The nanobody covered a surface where acidic loops lay beside a short strand and partly hydrophobic helices. Its target was a DUF7716 domain-containing protein from Paracoccus siganidrum, possibly a single domain of it. Every structure here was computed, so all claims about binding are predictions rather than measurements.

Target sequence: MMTLRKALDQFEDLTWSDAIFIDRRQPINMDTVCLIHDPDDVEDEKVDLPDVAIELGFDYLMDVQSLQSICLNMREQMPDAKVEDIFRAFLFYLKNDAFIVIQ

Starting nanobody: QVQLQESGGGLVQAGGSLRLSCAASGRTFSRMRVGWFRQAPGKEREFVATISHFNDVTYYTDSVKGRFTISRDNAKNTVYLQMNSLKPDDTAVYYCAAGPHASGNYSPSGGYDYWGQGTQVTVSS

Here is the predicted structure of the unmutated complex.
């Protein structure tokens, strides 16, 4: 597991076939704990969650490919984007189901 | 693998209502953006409505805004399209589509990996 800050800062190093799971009972910020795990590692297809996610009370957030697309889109618009800027793009995507547009 | 099945289409008079359902088998919709699209004869398939996988964010094409409502029931693994105040121009085959990818746009060509067979909606004047 890692923080959302680390996942966004090192998004290129994440395994593209993994997914991100979080505790949706908590507010989302840069300290949010992320489980990054194979979303197909499931014992019961009707539950459709890895056992570790169930034990933590974590729910599916998005696949790694989606996270990487958000981060790349922001970096293409703002080549000097810092992790705080990428976090803003990430929150925008969650709220709007769309990529942020700068300017 | 996800299989999608639409239902609820039919013939209705202008001003009437229909409720379309999209049921998934296999994996749940809880991970997926789900959209409704439609295709009238001789026209390209067009976007109607979408609901996000996170926080149920919804979008509608302008011609259906205020008349159609998309909703999701994850417990039933089903997405609905409530269609009110139907017009003859709403006549089309309606398709349900789902996908996990961030597309950045509501393009019919992007972000949807799975498609249903379609259900016919015919609105008579």

Residues were numbered sequentially along each chain, not by an antibody scheme. All mutations were in the nanobody, and each variant was built on and compared with the incumbent, the best design so far.

## Variant 1

Together, p.Arg27Tyr, p.Thr28Ala, p.Ala102Pro and p.Tyr106Phe were expected to reduce affinity sharply, and no reliable pose emerged. In CDR1, Arg27 had formed salt bridges with target Asp40 and Asp48, and Thr28 had hydrogen-bonded to Asp48. Neither replacement offered the same chemistry, while proline may have disturbed the backbone hydrogen bond from CDR3 to target Ser66.

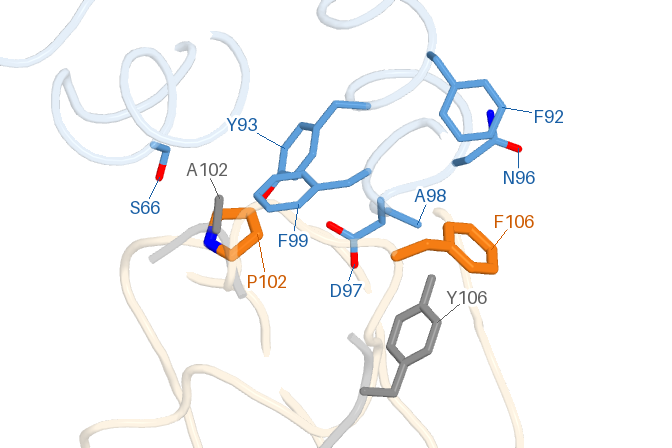
Mutations p.Ala102Pro and p.Tyr106Phe overlaid on the earlier pose near target Ser66, Tyr93 and Phe99, with old side chains gray, new ones orange and target residues blue. In every panel, a dashed line is a polar contact in that particular model; the text goes by what most predictions agree on, which may be fewer bonds.

## Variant 2

Alone, p.Thr28Arg was expected to enhance affinity. Where threonine had only hydrogen-bonded to target Asp48, arginine formed salt bridges with Asp40 and Asp48 and took over binder Arg31's bond to the Pro39 backbone. Its length and positive charge apparently suited these acidic loops. This variant became the incumbent.

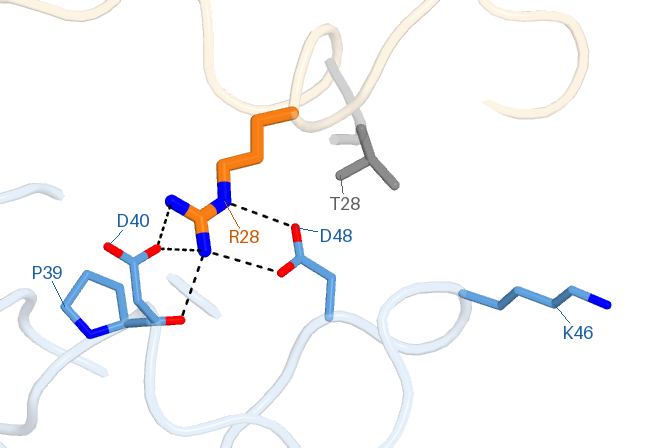
Mutation p.Thr28Arg beside target Pro39, Asp40 and Asp48.

## Variant 3

The pair p.Phe54Leu and p.Ser103Leu was expected to reduce affinity greatly. Phe54, in CDR2, had nestled against target Arg24, Ile28, Leu61 and Leu94, while Ser103 had only grazed Phe99. With no trustworthy pose, the cause remained unclear.

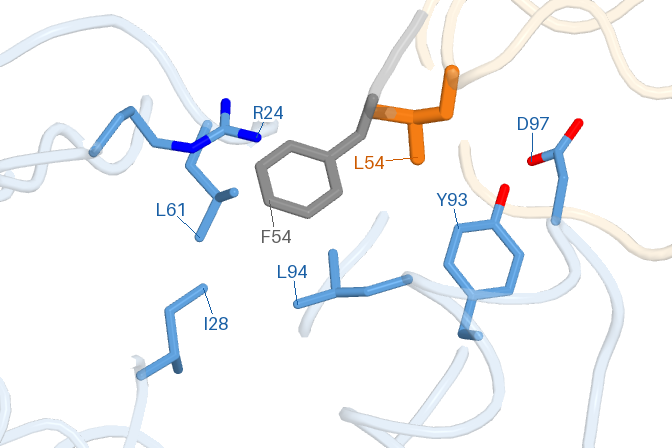
Mutation p.Phe54Leu among target Arg24, Ile28, Leu61 and Leu94.

## Variant 4

Combining p.Arg27Met, p.Arg31Asn, p.Ser52Tyr and p.Asn105Arg was expected to reduce affinity severely. The complex could not be modelled with confidence. Both lost arginines had paired with target Asp48, and tyrosine may have crowded Asp97, against which Ser52 had rested.

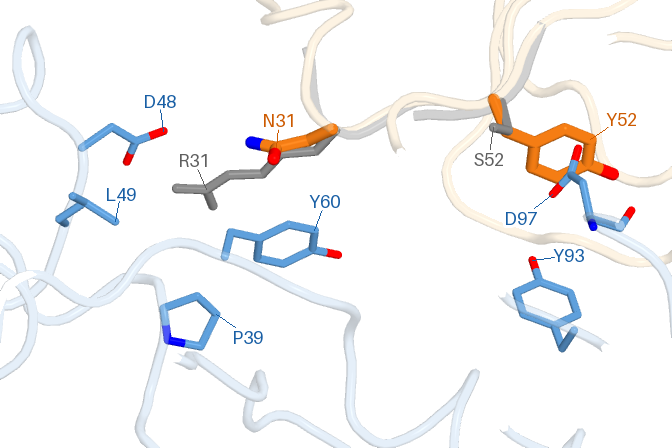
Mutations p.Ser52Tyr and p.Arg31Asn overlaid on the earlier pose near target Asp48, Tyr60 and Asp97.

## Variant 5

With p.Ser103Leu and p.Asn105Asp, affinity was expected to fall. Leu103 leaned on target Gln65, and position 105 still made no lasting contact. Binder Arg28 lost its packing against Asp48, but other contacts appeared, leaving no clear explanation.

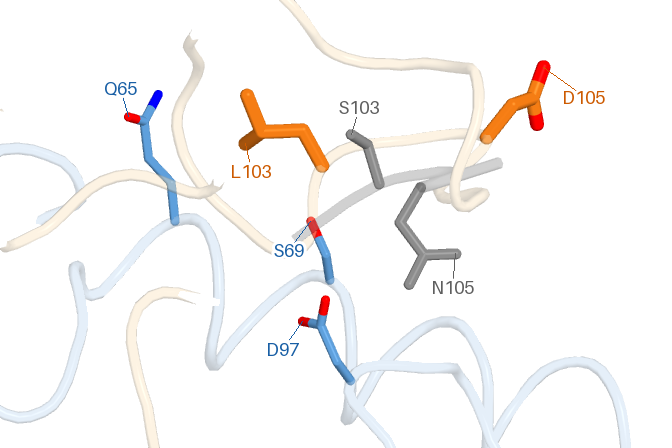
Mutations p.Ser103Leu and p.Asn105Asp with target Gln65, Ser69 and Asp97.

## Variant 6

Mutations p.Arg28Gln and p.Arg31Ile were expected to reduce affinity drastically, and left the pose unresolved. Neutral side chains could not replace the arginines' salt bridges to the target's acidic loops, a plausible cause.

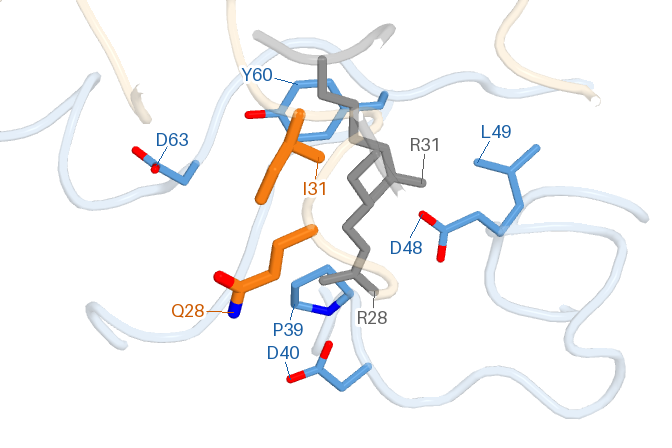
Mutations p.Arg31Ile and p.Arg28Gln near target Asp40, Asp48 and Tyr60.

## Variant 7

For p.Arg33Tyr, p.Phe54Tyr, p.Tyr59Gly and p.Tyr106Trp, a large loss of affinity was expected. No dependable pose was found. Arg33's salt bridge with target Asp97 and Tyr59's hydrogen bond to the Asn96 backbone both needed side chains now gone, though neither loss could be singled out.

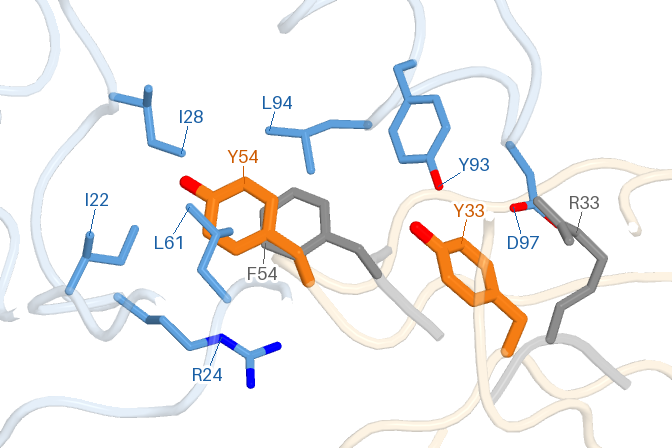
Mutations p.Phe54Tyr and p.Arg33Tyr near target Leu61, Leu94 and Asp97.

## Variant 8

The set p.Arg31Tyr, p.Met32Phe, p.Phe54Ile and p.Gly99Asn was expected to reduce affinity. Tyr31 kept a hydrogen bond to the target's Asp48 backbone, but all the CDR1 salt bridges to that residue vanished. Ile54 touched Leu61 and Leu94 without reaching Arg24 or Ile28. Added packing by Tyr31 apparently did not compensate.

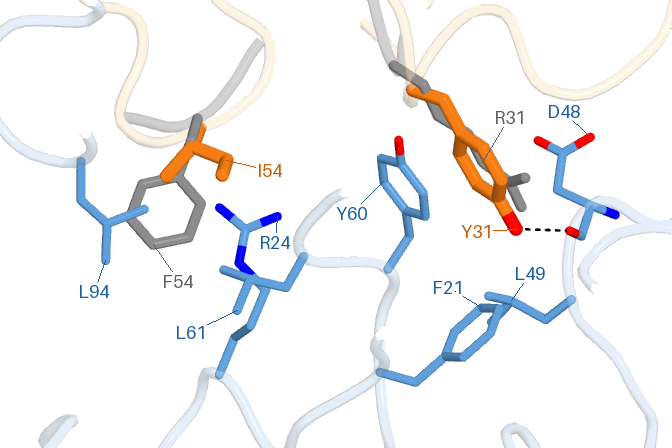
Mutations p.Arg31Tyr and p.Phe54Ile near target Asp48, Tyr60, Leu61 and Leu94.

## Variant 9

Pairing p.Arg27Asp with p.Ser52Asn was expected to reduce affinity steeply, and gave no credible pose. Arg27 had paired with target Glu45 and Asp48, which would probably repel an aspartate.

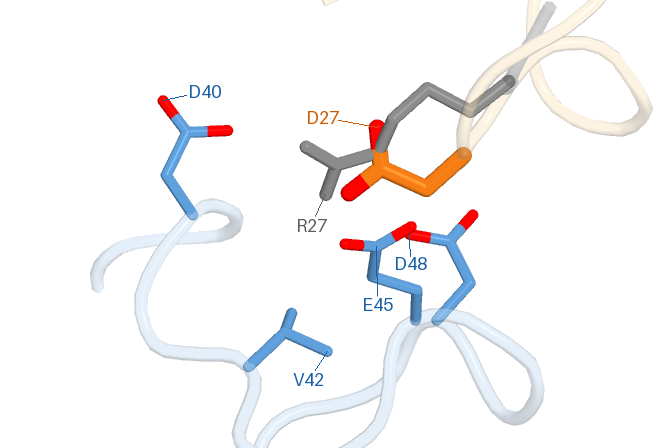
Mutation p.Arg27Asp near target Asp40, Glu45 and Asp48.

## Variant 10

After p.Phe54Tyr and p.Val57Asp, affinity was expected to drop greatly. The placement became uncertain. Val57 had lain against target Asn96 and Asp97, where another carboxylate might be repelled, and tyrosine added a hydroxyl to a largely hydrophobic patch.

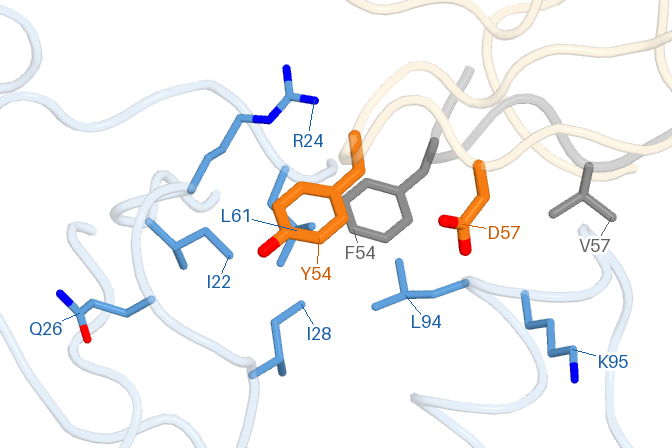
Mutations p.Phe54Tyr and p.Val57Asp near target Leu61, Leu94 and Lys95.

## Variant 11

Introducing p.Ser52Phe and p.Ser103Asp was expected to reduce affinity. Phe52 reached beyond target Asp97 to Tyr93 and Leu94, but binder His53 lost its packing on Tyr60 and Val57 its packing on Asp97. The ring may have displaced its neighbors. Position 103 still only brushed Phe99.

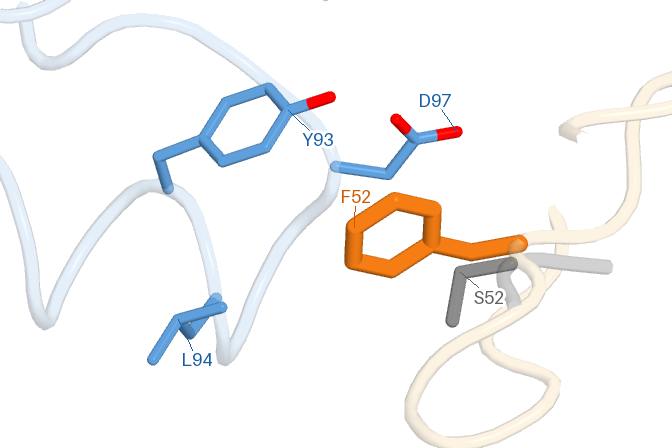
Mutation p.Ser52Phe with target Tyr93, Leu94 and Asp97.

## Variant 12

By itself, p.Ser52Gly was expected to reduce affinity. Glycine scarcely reached target Asp97, suggesting that serine's modest packing had been useful in this setting.

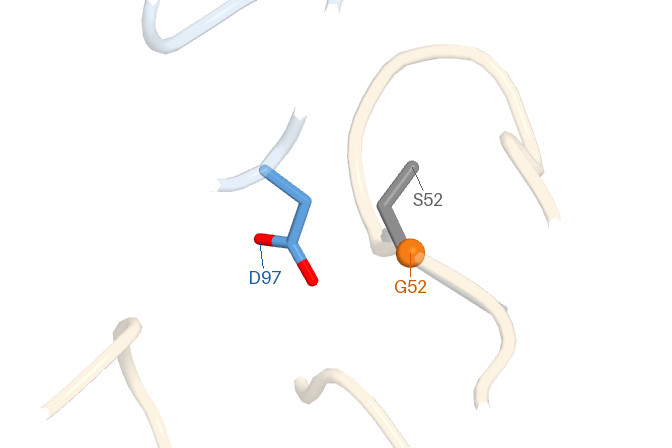
Mutation p.Ser52Gly beside target Asp97.

## Variant 13

The combination of p.Arg28Tyr and p.His53Tyr was expected to reduce affinity substantially, with no convincing pose. Tyr28 lacked the charge to pair with target Asp40 and Asp48, and the larger Tyr53 may have upset histidine's hydrogen bond to the Leu61 backbone.

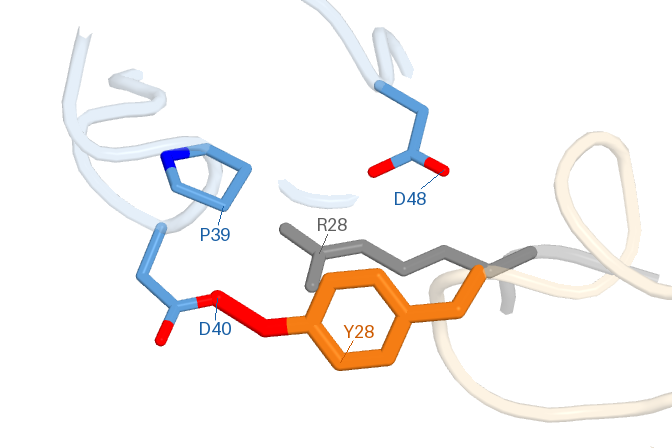
Mutation p.Arg28Tyr near target Pro39, Asp40 and Asp48.

## Variant 14

With p.Arg28Tyr, p.Val57Thr, p.Ala102Ser and p.Asn105Thr, a steep decline in affinity was expected. The pose was again unreliable. Besides removing Arg28's charge, this variant placed a hydroxyl where Ala102 had tucked against target Tyr93 and Phe99, perhaps unfavorably.

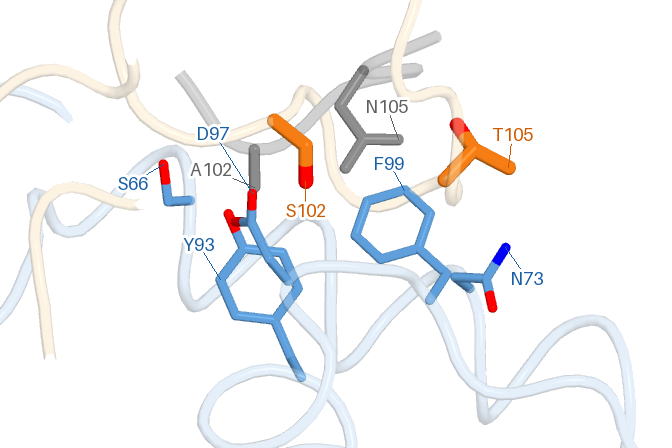
Mutations p.Ala102Ser and p.Asn105Thr overlaid on the earlier pose near target Ser66, Tyr93 and Phe99.

## Variant 15

Jointly, p.Arg27Lys, p.Arg33Met, p.Ser52Lys and p.Ala102Thr were expected to reduce affinity heavily. No binding mode could be trusted. Lysine preserved the charge at 27, but methionine could not pair with target Asp97 as Arg33 had, and bulk at 52 and 102 may have crowded the interface.

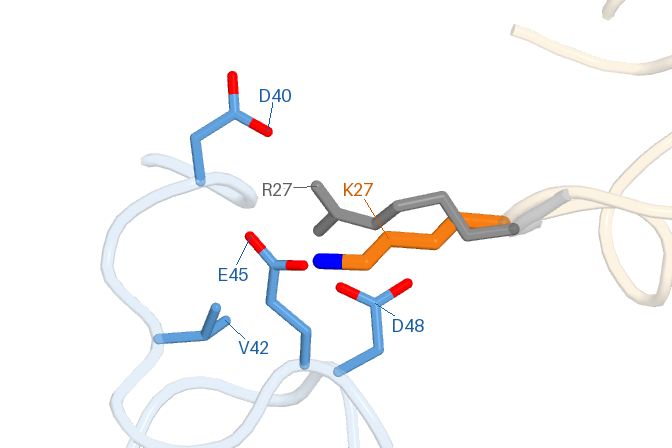
Mutation p.Arg27Lys overlaid on the earlier pose near target Asp40, Glu45 and Asp48.

## Variant 16

Together, p.Ser52Gly and p.Asn105Asp were expected to enhance affinity. Gly52 hardly met target Asp97, and Asp105 made no stable contact. Binder Asn55, however, gained hydrogen bonds to the Leu94 and Lys95 backbone, while His53 released Tyr60 and Leu61. Since p.Ser52Gly alone had fared worse, Asp105 evidently helped in this background, presumably indirectly. Both mutations joined the incumbent.

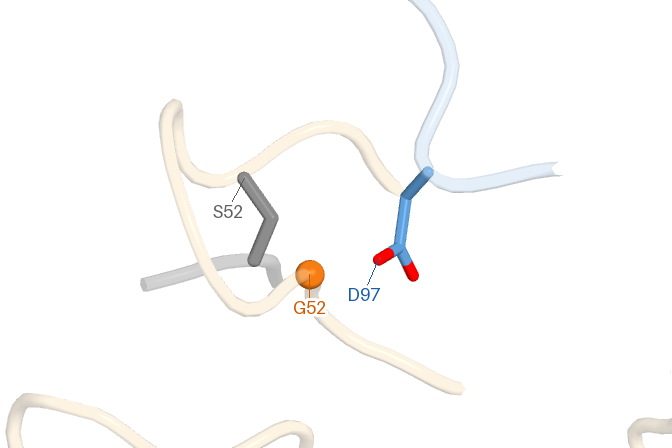
Mutation p.Ser52Gly beside target Asp97.

## Variant 17

Mutations p.Asp56Gly and p.Ser103Leu were expected to reduce affinity. Position 56 stayed out of steady contact, and Leu103 lacked the backbone hydrogen bond that Ser103 had been making to target Tyr93. Binder Arg33 also lost its salt bridge to Asp97, so weaker polar anchoring was a possible cause.

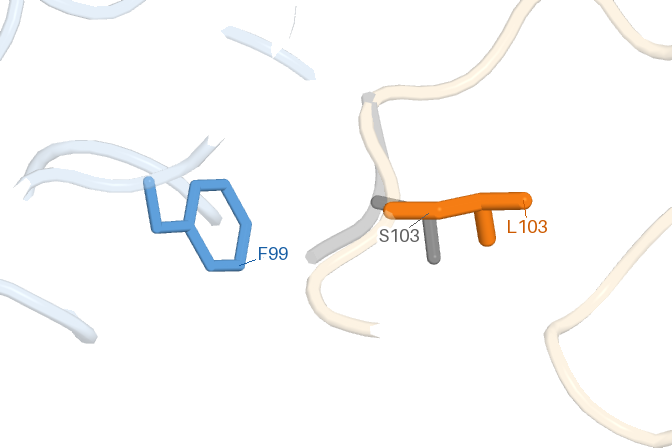
Mutation p.Ser103Leu beside target Phe99.

## Variant 18

Combined, p.Phe54Leu, p.Asp56Gly, p.Gly99Thr and p.Ser103Leu were expected to enhance affinity. Leu54 kept target Leu61 and Leu94 and exchanged Arg24 for Tyr93. The backbone of binder residues 54 to 57 now hydrogen-bonded to Asp97, apparently outweighing Arg33's lost salt bridge, and Leu103 retained the backbone bond to Tyr93.

Only Leu54 and Thr99, which made no steady contact, distinguished this design from variant 17. Yet Leu54 with Leu103 had fared poorly in variant 3, so the gain probably depended on context, perhaps the flexibility of glycines 52 and 56. All four mutations were kept.

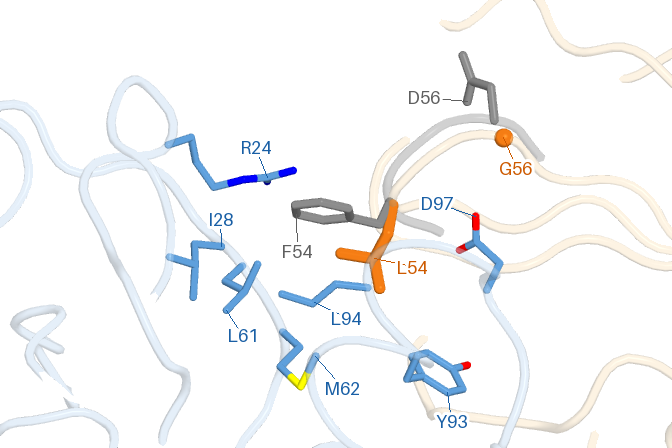
Mutations p.Phe54Leu and p.Asp56Gly near target Leu61, Tyr93, Leu94 and Asp97.

## The resulting design

Variant 18 was the best overall, with a confidently modelled interface and a large expected gain in affinity over the start. It carried p.Thr28Arg, p.Ser52Gly, p.Phe54Leu, p.Asp56Gly, p.Gly99Thr, p.Ser103Leu and p.Asn105Asp.

Final nanobody: QVQLQESGGGLVQAGGSLRLSCAASGRRFSRMRVGWFRQAPGKEREFVATIGHLNGVTYYTDSVKGRFTISRDNAKNTVYLQMNSLKPDDTAVYYCAATPHALGDYSPSGGYDYWGQGTQVTVSS

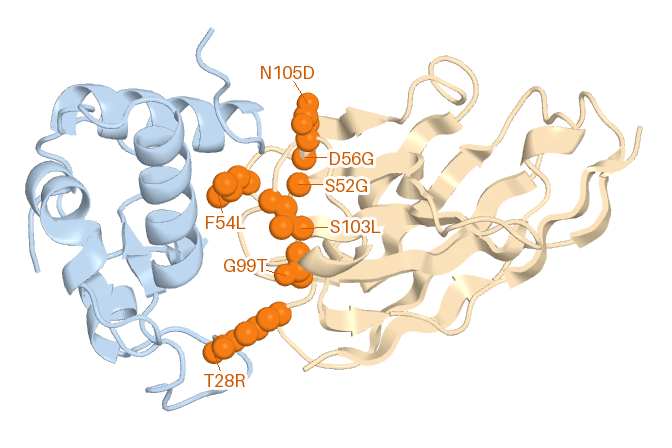
The whole final complex, with the target pale blue, the binder pale orange and side chains that differ from the start as orange spheres.

The predictions favored arginines at binder positions 27, 28 and 31, facing target Asp48 and its acidic neighbors. In CDR2 they favored a hydrophobic residue at 54 against target Leu61 and Leu94, and a backbone able to wrap Asp97, with glycines at 52 and 56 helpful only in combination with other mutations. Binder Arg33, Asn55 and Tyr59 supplied hydrogen bonds to the target backbone from Leu94 to Asp97. In CDR3, the small Ala102 fitted against target Ser66, Tyr93 and Phe99, supported by hydrogen bonds from His101 to Asp63 and from the backbone at 103 to Tyr93.

The predictions disfavored removing or reversing positive charge in CDR1, enlarging position 52, placing tyrosine at 54 or aspartate at 57, and replacing Ala102. These changes were only tested alongside others, so each warning remained an inference.